Nanobody variants against cytochrome b-c1 complex subunit 7

The target was cytochrome b-c1 complex subunit 7 from Mesangiospermae.

Target sequence: MSLLMQSFLDPKKSWLAAQHMKAISKRLRHYGLRYDDLYDGYYDLDVKEALNRLPREIVDARNQRIKRAMDLSMKHEYLSENLQGMQTPFRSYLQDMLSLVKKENAEREALGALPLYQRQIP

Starting nanobody, numbered sequentially along the chain: QVQLQESGGGLVQAGGSLRLSCAASGRTLEDYSVGWYRQAPGKEREFVATINVFGGTDYADSVKGRFTISRDNAKNTVYLQMNSLKPEDTAVYYCAAIILLLGRGRARRPEAYSYWGQGTQVTVSS

Modelled complex:
């Protein structure tokens, strides 16, 4: 449950959510990242599965953005202001697939089946 | 390089509150992910909380709802507000930092962090 969902019901929380999203957007633009780049398949197995299903071109672009961000932060630099302005930090590429993976797992659980990836074999 | 100093520890009765501070010098923390860890005598170092450069937070299940991590980049400081303290929270608390860490799972692991403070003792009496 996200703080943003609660904010749609309370005008004071909506203002705070907007300020939070502005701060996130600014940091993402500094490093040329998208919000979806912050999801980690090691942390969340649904994310791992969703990333495995995405087209290779999308995953490669994600990996290139992450490599650039790490290089910039190690150098204590940001993208140029021109490049920061060209960023689309909230353009999603993962959320539809992640929703599909979660829906499939919920359907399997309701039918008494084990989740697909809980049976990880070395 | 960044140098970290914890403060705000001490003795407190169960149910009480403390606020720990992790102040940095040498470099600004605004490009760093910061985590709090704790170690009780005879136990392994345990993840407590982390905050990334984007404001995203994560908490150990044992402290969720009671502890809040926050950062104040203007003061170059990260805080851990600890409420409803229990004797089980007694430990030396360490802050740790690493430049831009994107994986939340990685942020729970102490091996992911490059810089560590010296620790501050928190003792919760029953």
């Amino acid at each position: 449950m996200s703080l943003l969902m609660q904010s749609f019901l309370d005008p004071k929380k909506s203002w705070l959510a907007a300020q939070h999203m502005k701060a996130i957007s600014k940091r993402l633009r500094h490093y040329g990242l998208r919000y979806d780049d912050l999801y980690d398949g090691y942390y969340d197995l649904d994310v791992k599965e969703a990333l495995n299903r995405l087209p290779r071109e999308i995953v490669d672009a994600r990996n290139q953005r992450i490599k650039r961000a790490m290089d910039l932060s190690m150098k204590h630099e940001y993208l140029s202001e021109n490049l920061q302005g060209m960023q689309t930090p909230f353009r999603s590429y993962l959320q539809d697939m992640l929703s599909l993976v979660k829906k499939e797992n919920a359907e399997r659980e309701a039918l008494g089946a084990l989740p697909l990836y809980q049976r990880q074999i070395p | 390089q960044v140098q970290l100093q914890e403060s705000g520890g001490g003795l407190v009765q169960a149910g009480g509150s403390l606020r720990l501070s992790c102040a940095a010098s040498g470099r600004t923390l605004e490009d760093y992910s910061v985590g709090w860890y704790r170690q009780a005598p005879g136990k392994e170092r345990e993840f407590v909380a982390t905050i990334n450069v984007f404001g995203g937070t994560d908490y150990a299940d044992s402290v969720k709802g009671r502890f809040t991590i926050s950062r104040d980049n203007a003061k170059n400081t990260v805080y851990l507000q600890m409420n409803s303290l229990k004797p089980e929270d007694t430990a030396v608390y360490y802050c740790a930092a690493i430049i831009l860490l994107l994986g939340r799972g990685r942020a729970r692991r102490p091996e992911a962090y490059s810089y560590w403070g010296q620790g501050t003792q928190v003792t919760v009496s029953s």

All structures and shifts in binding described here were computed predictions, and none was measured.

Step 1. The binder changes F54I and R104L together ranked worse than the starting design, which remained the parent. In CDR2, F54 had rested against target R27, L28, L33 and L38, while R104 in CDR3 lay against target Y43. The variant could not be placed reliably. Isoleucine may have covered the leucine-rich patch less fully than the ring, but losing the arginine could also have mattered.

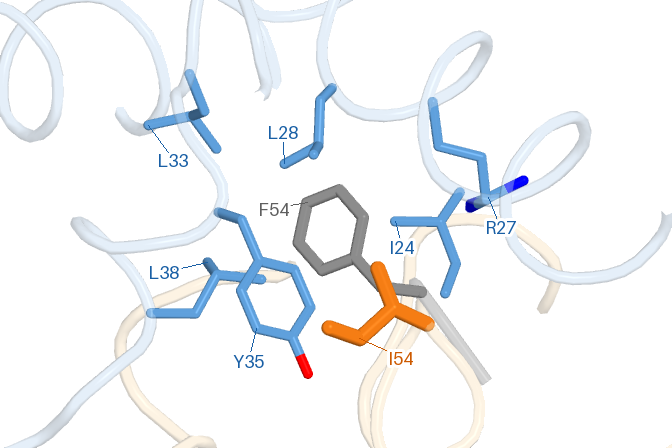
F54I near target R27, L28, L33 and L38, with the old side chain in gray, the new one in orange and target residues in blue. Throughout, dashed lines are the polar contacts of just the one model drawn; a bond that most other predictions lack is treated as absent in the text.

Step 2. L100Y with R104Y, both in CDR3, was computed to be unfavorable. Binder L100 had sat against A69, M70 and S73 on a target helix, and R104 against target Y43. No dependable binding geometry emerged for the tyrosines. A rigid, hydroxyl-bearing ring may have fitted the helix less well than leucine.

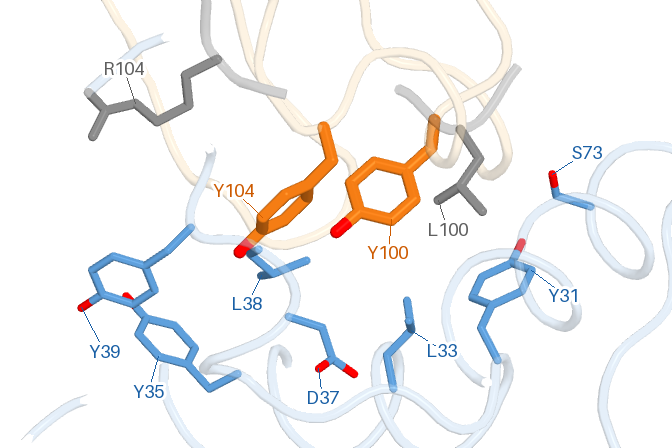
L100Y and R104Y overlaid on the parent's pose, with target Y31, L33, L38 and S73.

Step 3. Y32R and G103E ranked worse than the parent. In CDR1, Y32 had leaned on target H76, whereas G103 in CDR3 only grazed target D40. The new contacts were uncertain. Removing the aromatic partner of H76 and placing an acid near D40 were both plausible costs.

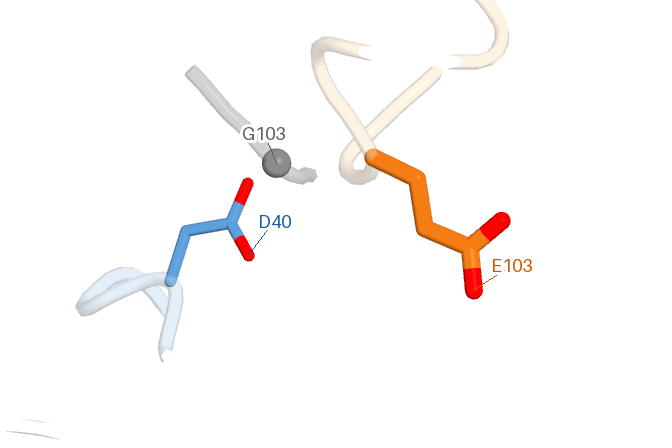
G103E beside target D40.

Step 4. The CDR3 pair L102G and G105L was computed to be unfavorable. Binder L102 had made nonpolar contact with target L33 and I66, and G105 had skimmed target D40, Y42 and Y43. The variant had no trustworthy placement. Glycine at 102 removed a hydrophobic side chain and may have loosened the loop, although its effect was not tested separately.

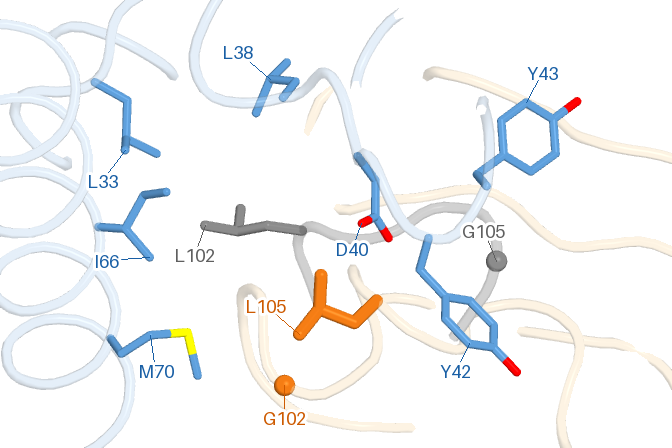
L102G and G105L overlaid on the parent's pose, with target L33, Y42, Y43 and I66.

Step 5. With R27T and E30D in CDR1, the binder ranked worse. Binder R27 had lain against target H76 and hydrogen-bonded to it. Binder E30 had formed a salt bridge and a backbone hydrogen bond with target R27, plus a hydrogen bond to target Y78. The new arrangement was unresolved, but both replacements were shorter and may have lacked the necessary reach.

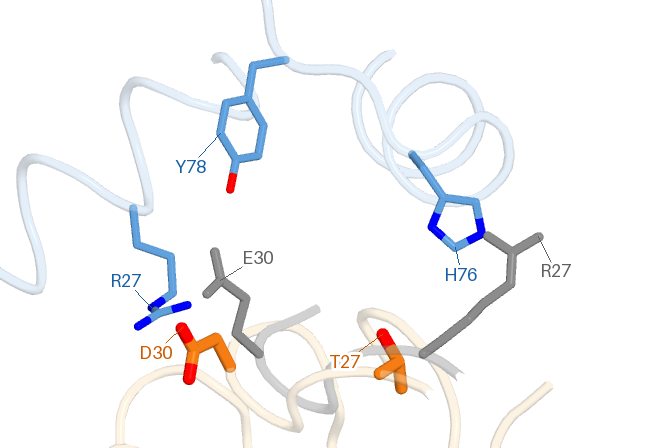
Binder R27T and E30D with target R27, H76 and Y78.

Step 6. V53L and G105L ranked better, and both were carried forward in a new parent. Where binder G105 had only skimmed the target loop, L105 settled against its Y42 and Y43. In CDR2, V53 had brushed target R27, and L53 remained only lightly in touch with target R27 and Y31. Elsewhere, binder D31 gained contact with target Y78, L102 reached target M70, and R104 made a backbone hydrogen bond to target D40, while I99 lost target M74. Leucine covering the tyrosine rings seemed the likeliest benefit, though neither change was isolated. If so, the loss of L102 had outweighed that benefit in step 4.

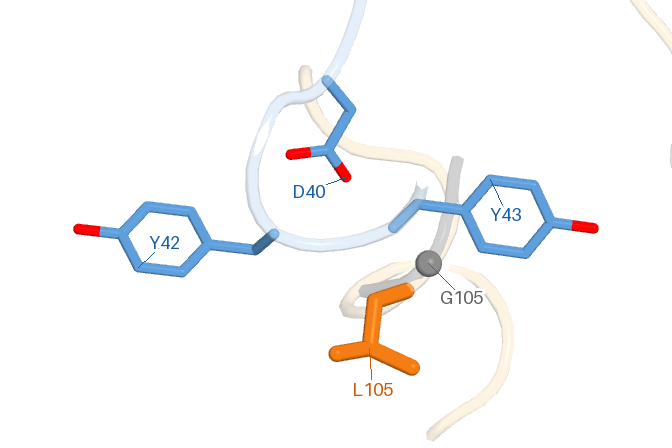
G105L beside target D40, Y42 and Y43.

Step 7. L100F with R104F ranked far worse than the new parent. Binder L100 had fitted against target Y31, A69 and S73. Binder R104 had rested on target Y43, with a hydrogen bond to it and a backbone hydrogen bond to target D40. Neither phenylalanine could be located with confidence. As in step 2, a ring may have crowded position 100, and arginine's polar end was also gone.

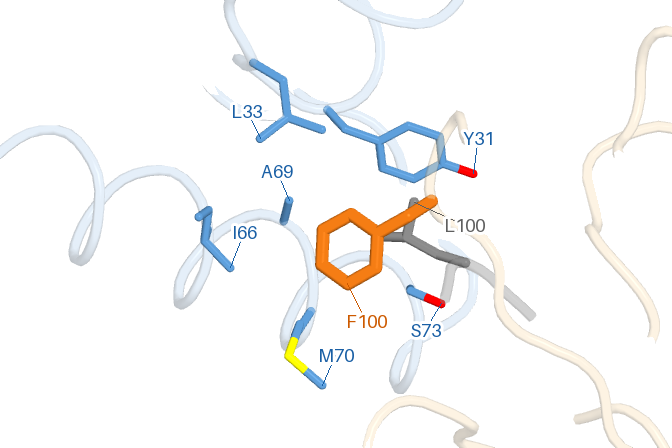
L100F among target Y31, A69, M70 and S73.

Step 8. L100S and L105G were computed to be strongly unfavorable. The changes removed the leucine facing target Y31, A69 and S73 and the one covering target Y42 and Y43. No convincing complex was predicted. Serine and glycine offered little nonpolar surface, so both patches probably lost cover.

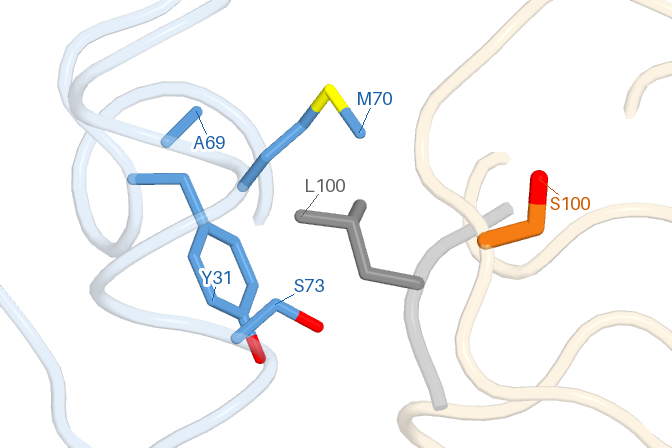
L100S with target Y31, A69, M70 and S73.

Step 9. The variant carrying I99P and L100Y ranked far worse. Binder I99 had touched target S73 and H76, next to the helix contacts of L100. How the variant would sit was unclear. Proline restricts the backbone and lacks an amide hydrogen, so it may have distorted CDR3, while tyrosine again added bulk at 100.

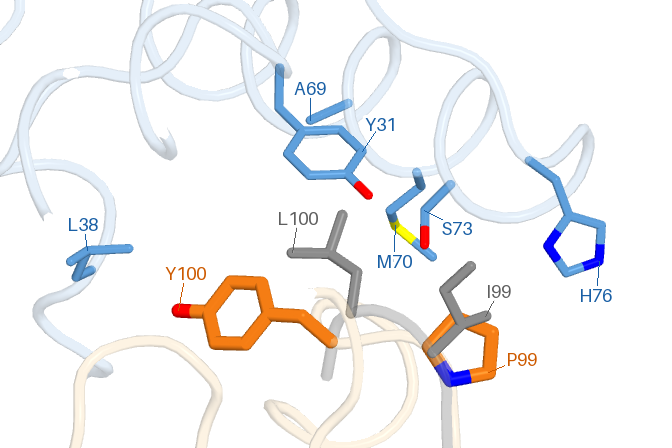
I99P and L100Y near target Y31, A69, S73 and H76.

Step 10. E30D with F54W was computed to be highly unfavorable. In the parent, E30 had formed a salt bridge with target R27, and F54 had covered target R27, L28 and L38. No reliable new contacts could be assigned. Since the changes preserved an acid and an aromatic ring, the result suggested that length or shape mattered at one or both positions.

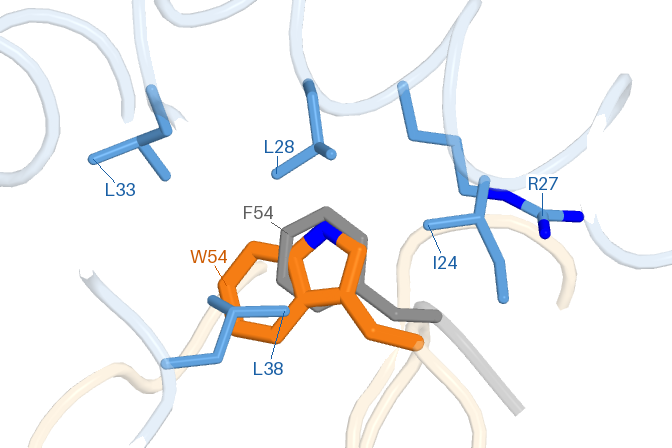
F54W among target I24, R27, L28, L33 and L38.

Step 11. D31Q and G103R ranked far worse than the parent. Binder D31 had lain against target Y31 and Y78, hydrogen-bonding to the latter, and G103 had scarcely reached target D40. The variant's orientation was uncertain. Glutamine may have disturbed the fit between the tyrosines. Both charges had now appeared at 103 in poorer variants, so that position perhaps needed glycine's small size or flexibility.

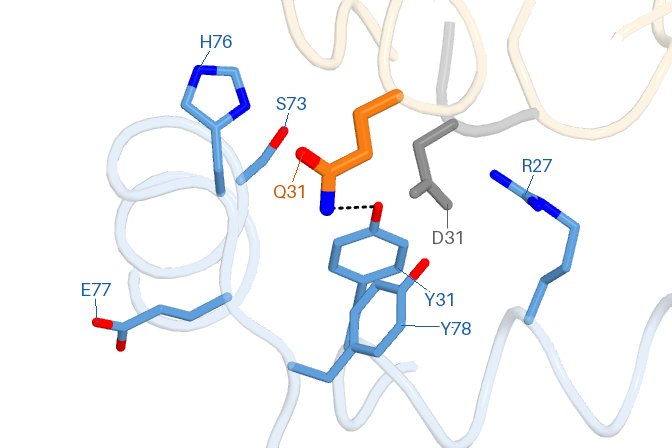
D31Q with target R27, Y31, H76 and Y78.

Step 12. L53I and I99Q ranked far better, and this variant became the parent. Binder L53 had made only glancing contact, but I53 pressed against target Y31 and formed a backbone hydrogen bond with target R27. Binder Q99 kept isoleucine's contacts with target S73 and H76 and added a hydrogen bond to H76. Elsewhere, L100 traded target Y31 for L33 and gained a backbone hydrogen bond to target S73. Binder R106 formed a salt bridge with target D40, while R104 lost its hydrogen bonds to target D40 and Y43. An amide plausibly suited the polar serine and histidine, and isoleucine's branching may have positioned CDR2 better, but their contributions could not be separated.

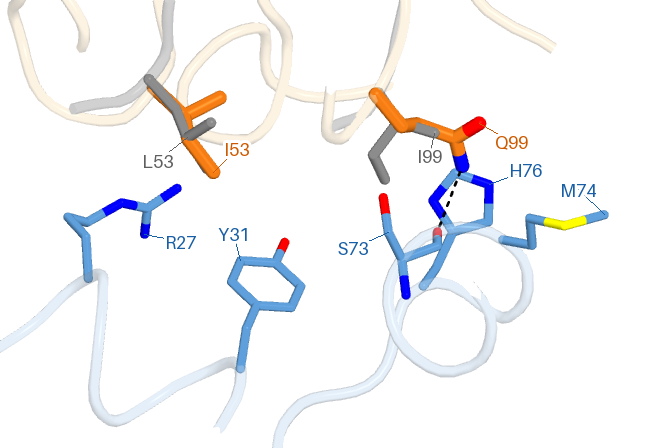
L53I and I99Q with target R27, Y31, S73 and H76.

Step 13. I53E with R109H was computed to be strongly unfavorable. Binder I53 had engaged target R27 and Y31, and R109 in CDR3 had lain along target Y43 and hydrogen-bonded to it. The prediction did not settle on a binding mode. Despite the nearby target arginine, glutamate may have been a poor substitute for a nonpolar group against the Y31 ring.

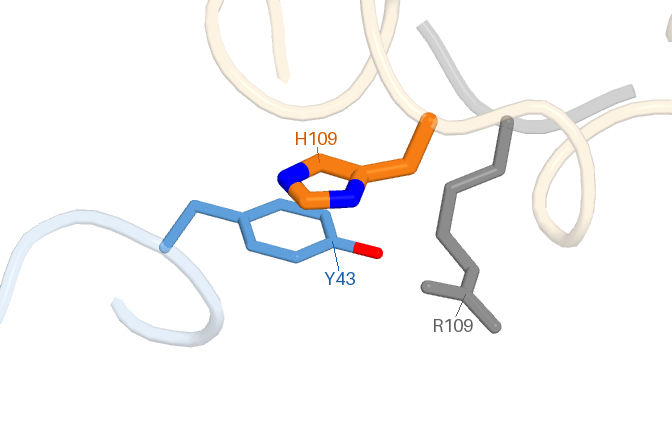
R109H beside target Y43.

Step 14. Y32L and R109H ranked worse. Binder Y32 had leaned on target H76, but L32 found no consistent partner. Binder H109 still touched target Y43, without arginine's hydrogen bond. Binder Q99 also lost its packing against target H76, although R106 gained contact with target Y42. Poorer engagement of H76 and Y43 could explain the decline. The milder outcome with the same R109H suggested that I53E had contributed much of the damage in step 13.

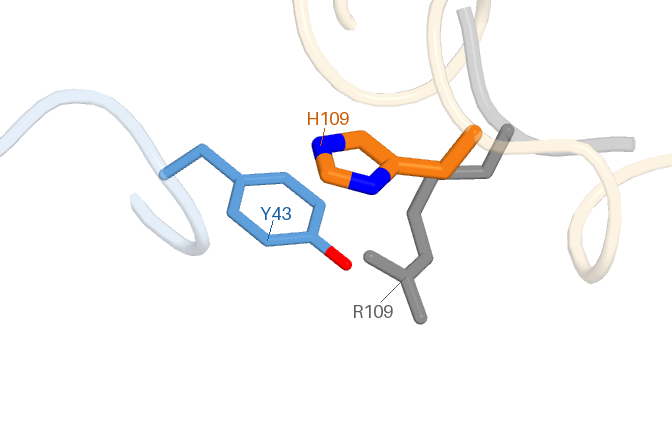
R109H and target Y43.

Step 15. The CDR1 pair D31K and Y32R ranked far worse. Binder D31 had formed a salt bridge with target R27 and had both touched and hydrogen-bonded to target Y78, while Y32 had met target H76. The variant could not be positioned with any assurance. Added positive charge probably repelled target R27, and the aromatic ring at 32 was again missing.

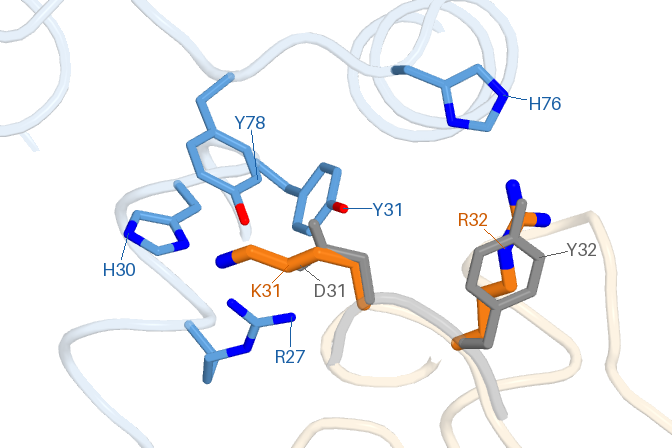
D31K and Y32R overlaid on the parent's pose, with target R27, Y31, H76 and Y78.

The best design overall came from step 12 and differed from the start by V53I, I99Q and G105L. It ranked far better than the starting nanobody, and its interface was predicted with moderate confidence.

Final sequence: QVQLQESGGGLVQAGGSLRLSCAASGRTLEDYSVGWYRQAPGKEREFVATINIFGGTDYADSVKGRFTISRDNAKNTVYLQMNSLKPEDTAVYYCAAIQLLLGRLRARRPEAYSYWGQGTQVTVSS

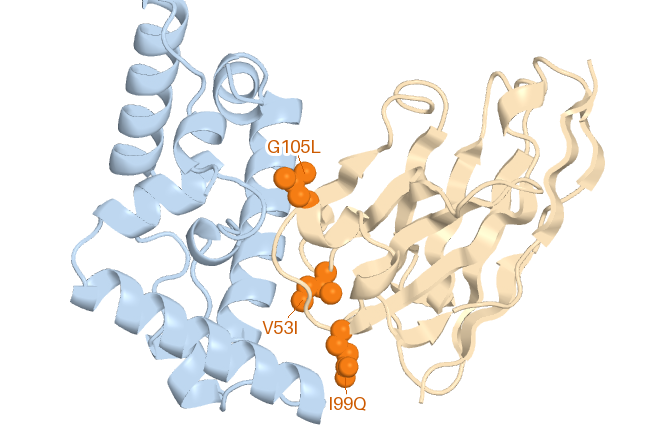
The whole final complex, with the target in pale blue, the binder in pale orange and the side chains that differ from the start as orange spheres.

Because changes always came in pairs, preferences at single positions remained inferences. The predictions favored well-fitted nonpolar side chains on the target's hydrophobic patches: binder F54 against target L28 and L38, I53 against target Y31, L100 against target L33, A69 and M70, and L102 against target I66. At the target loop bearing D40 and Y43, they favored binder L105 on the tyrosine, with R106 providing a salt bridge and R109 a hydrogen bond. They also favored the binder acids E30 and D31 beside target R27, and binder R27, the aromatic Y32 and the hydrogen-bonding Q99 around target H76.

The predictions disfavored variants with an aromatic ring or serine at binder position 100, a smaller or larger residue at 54, glycine at 102 or 105, or proline at 99. They likewise weighed against a shorter acid at 30, loss of the acid at 31 or the ring at 32, and charged side chains at 53 or 103.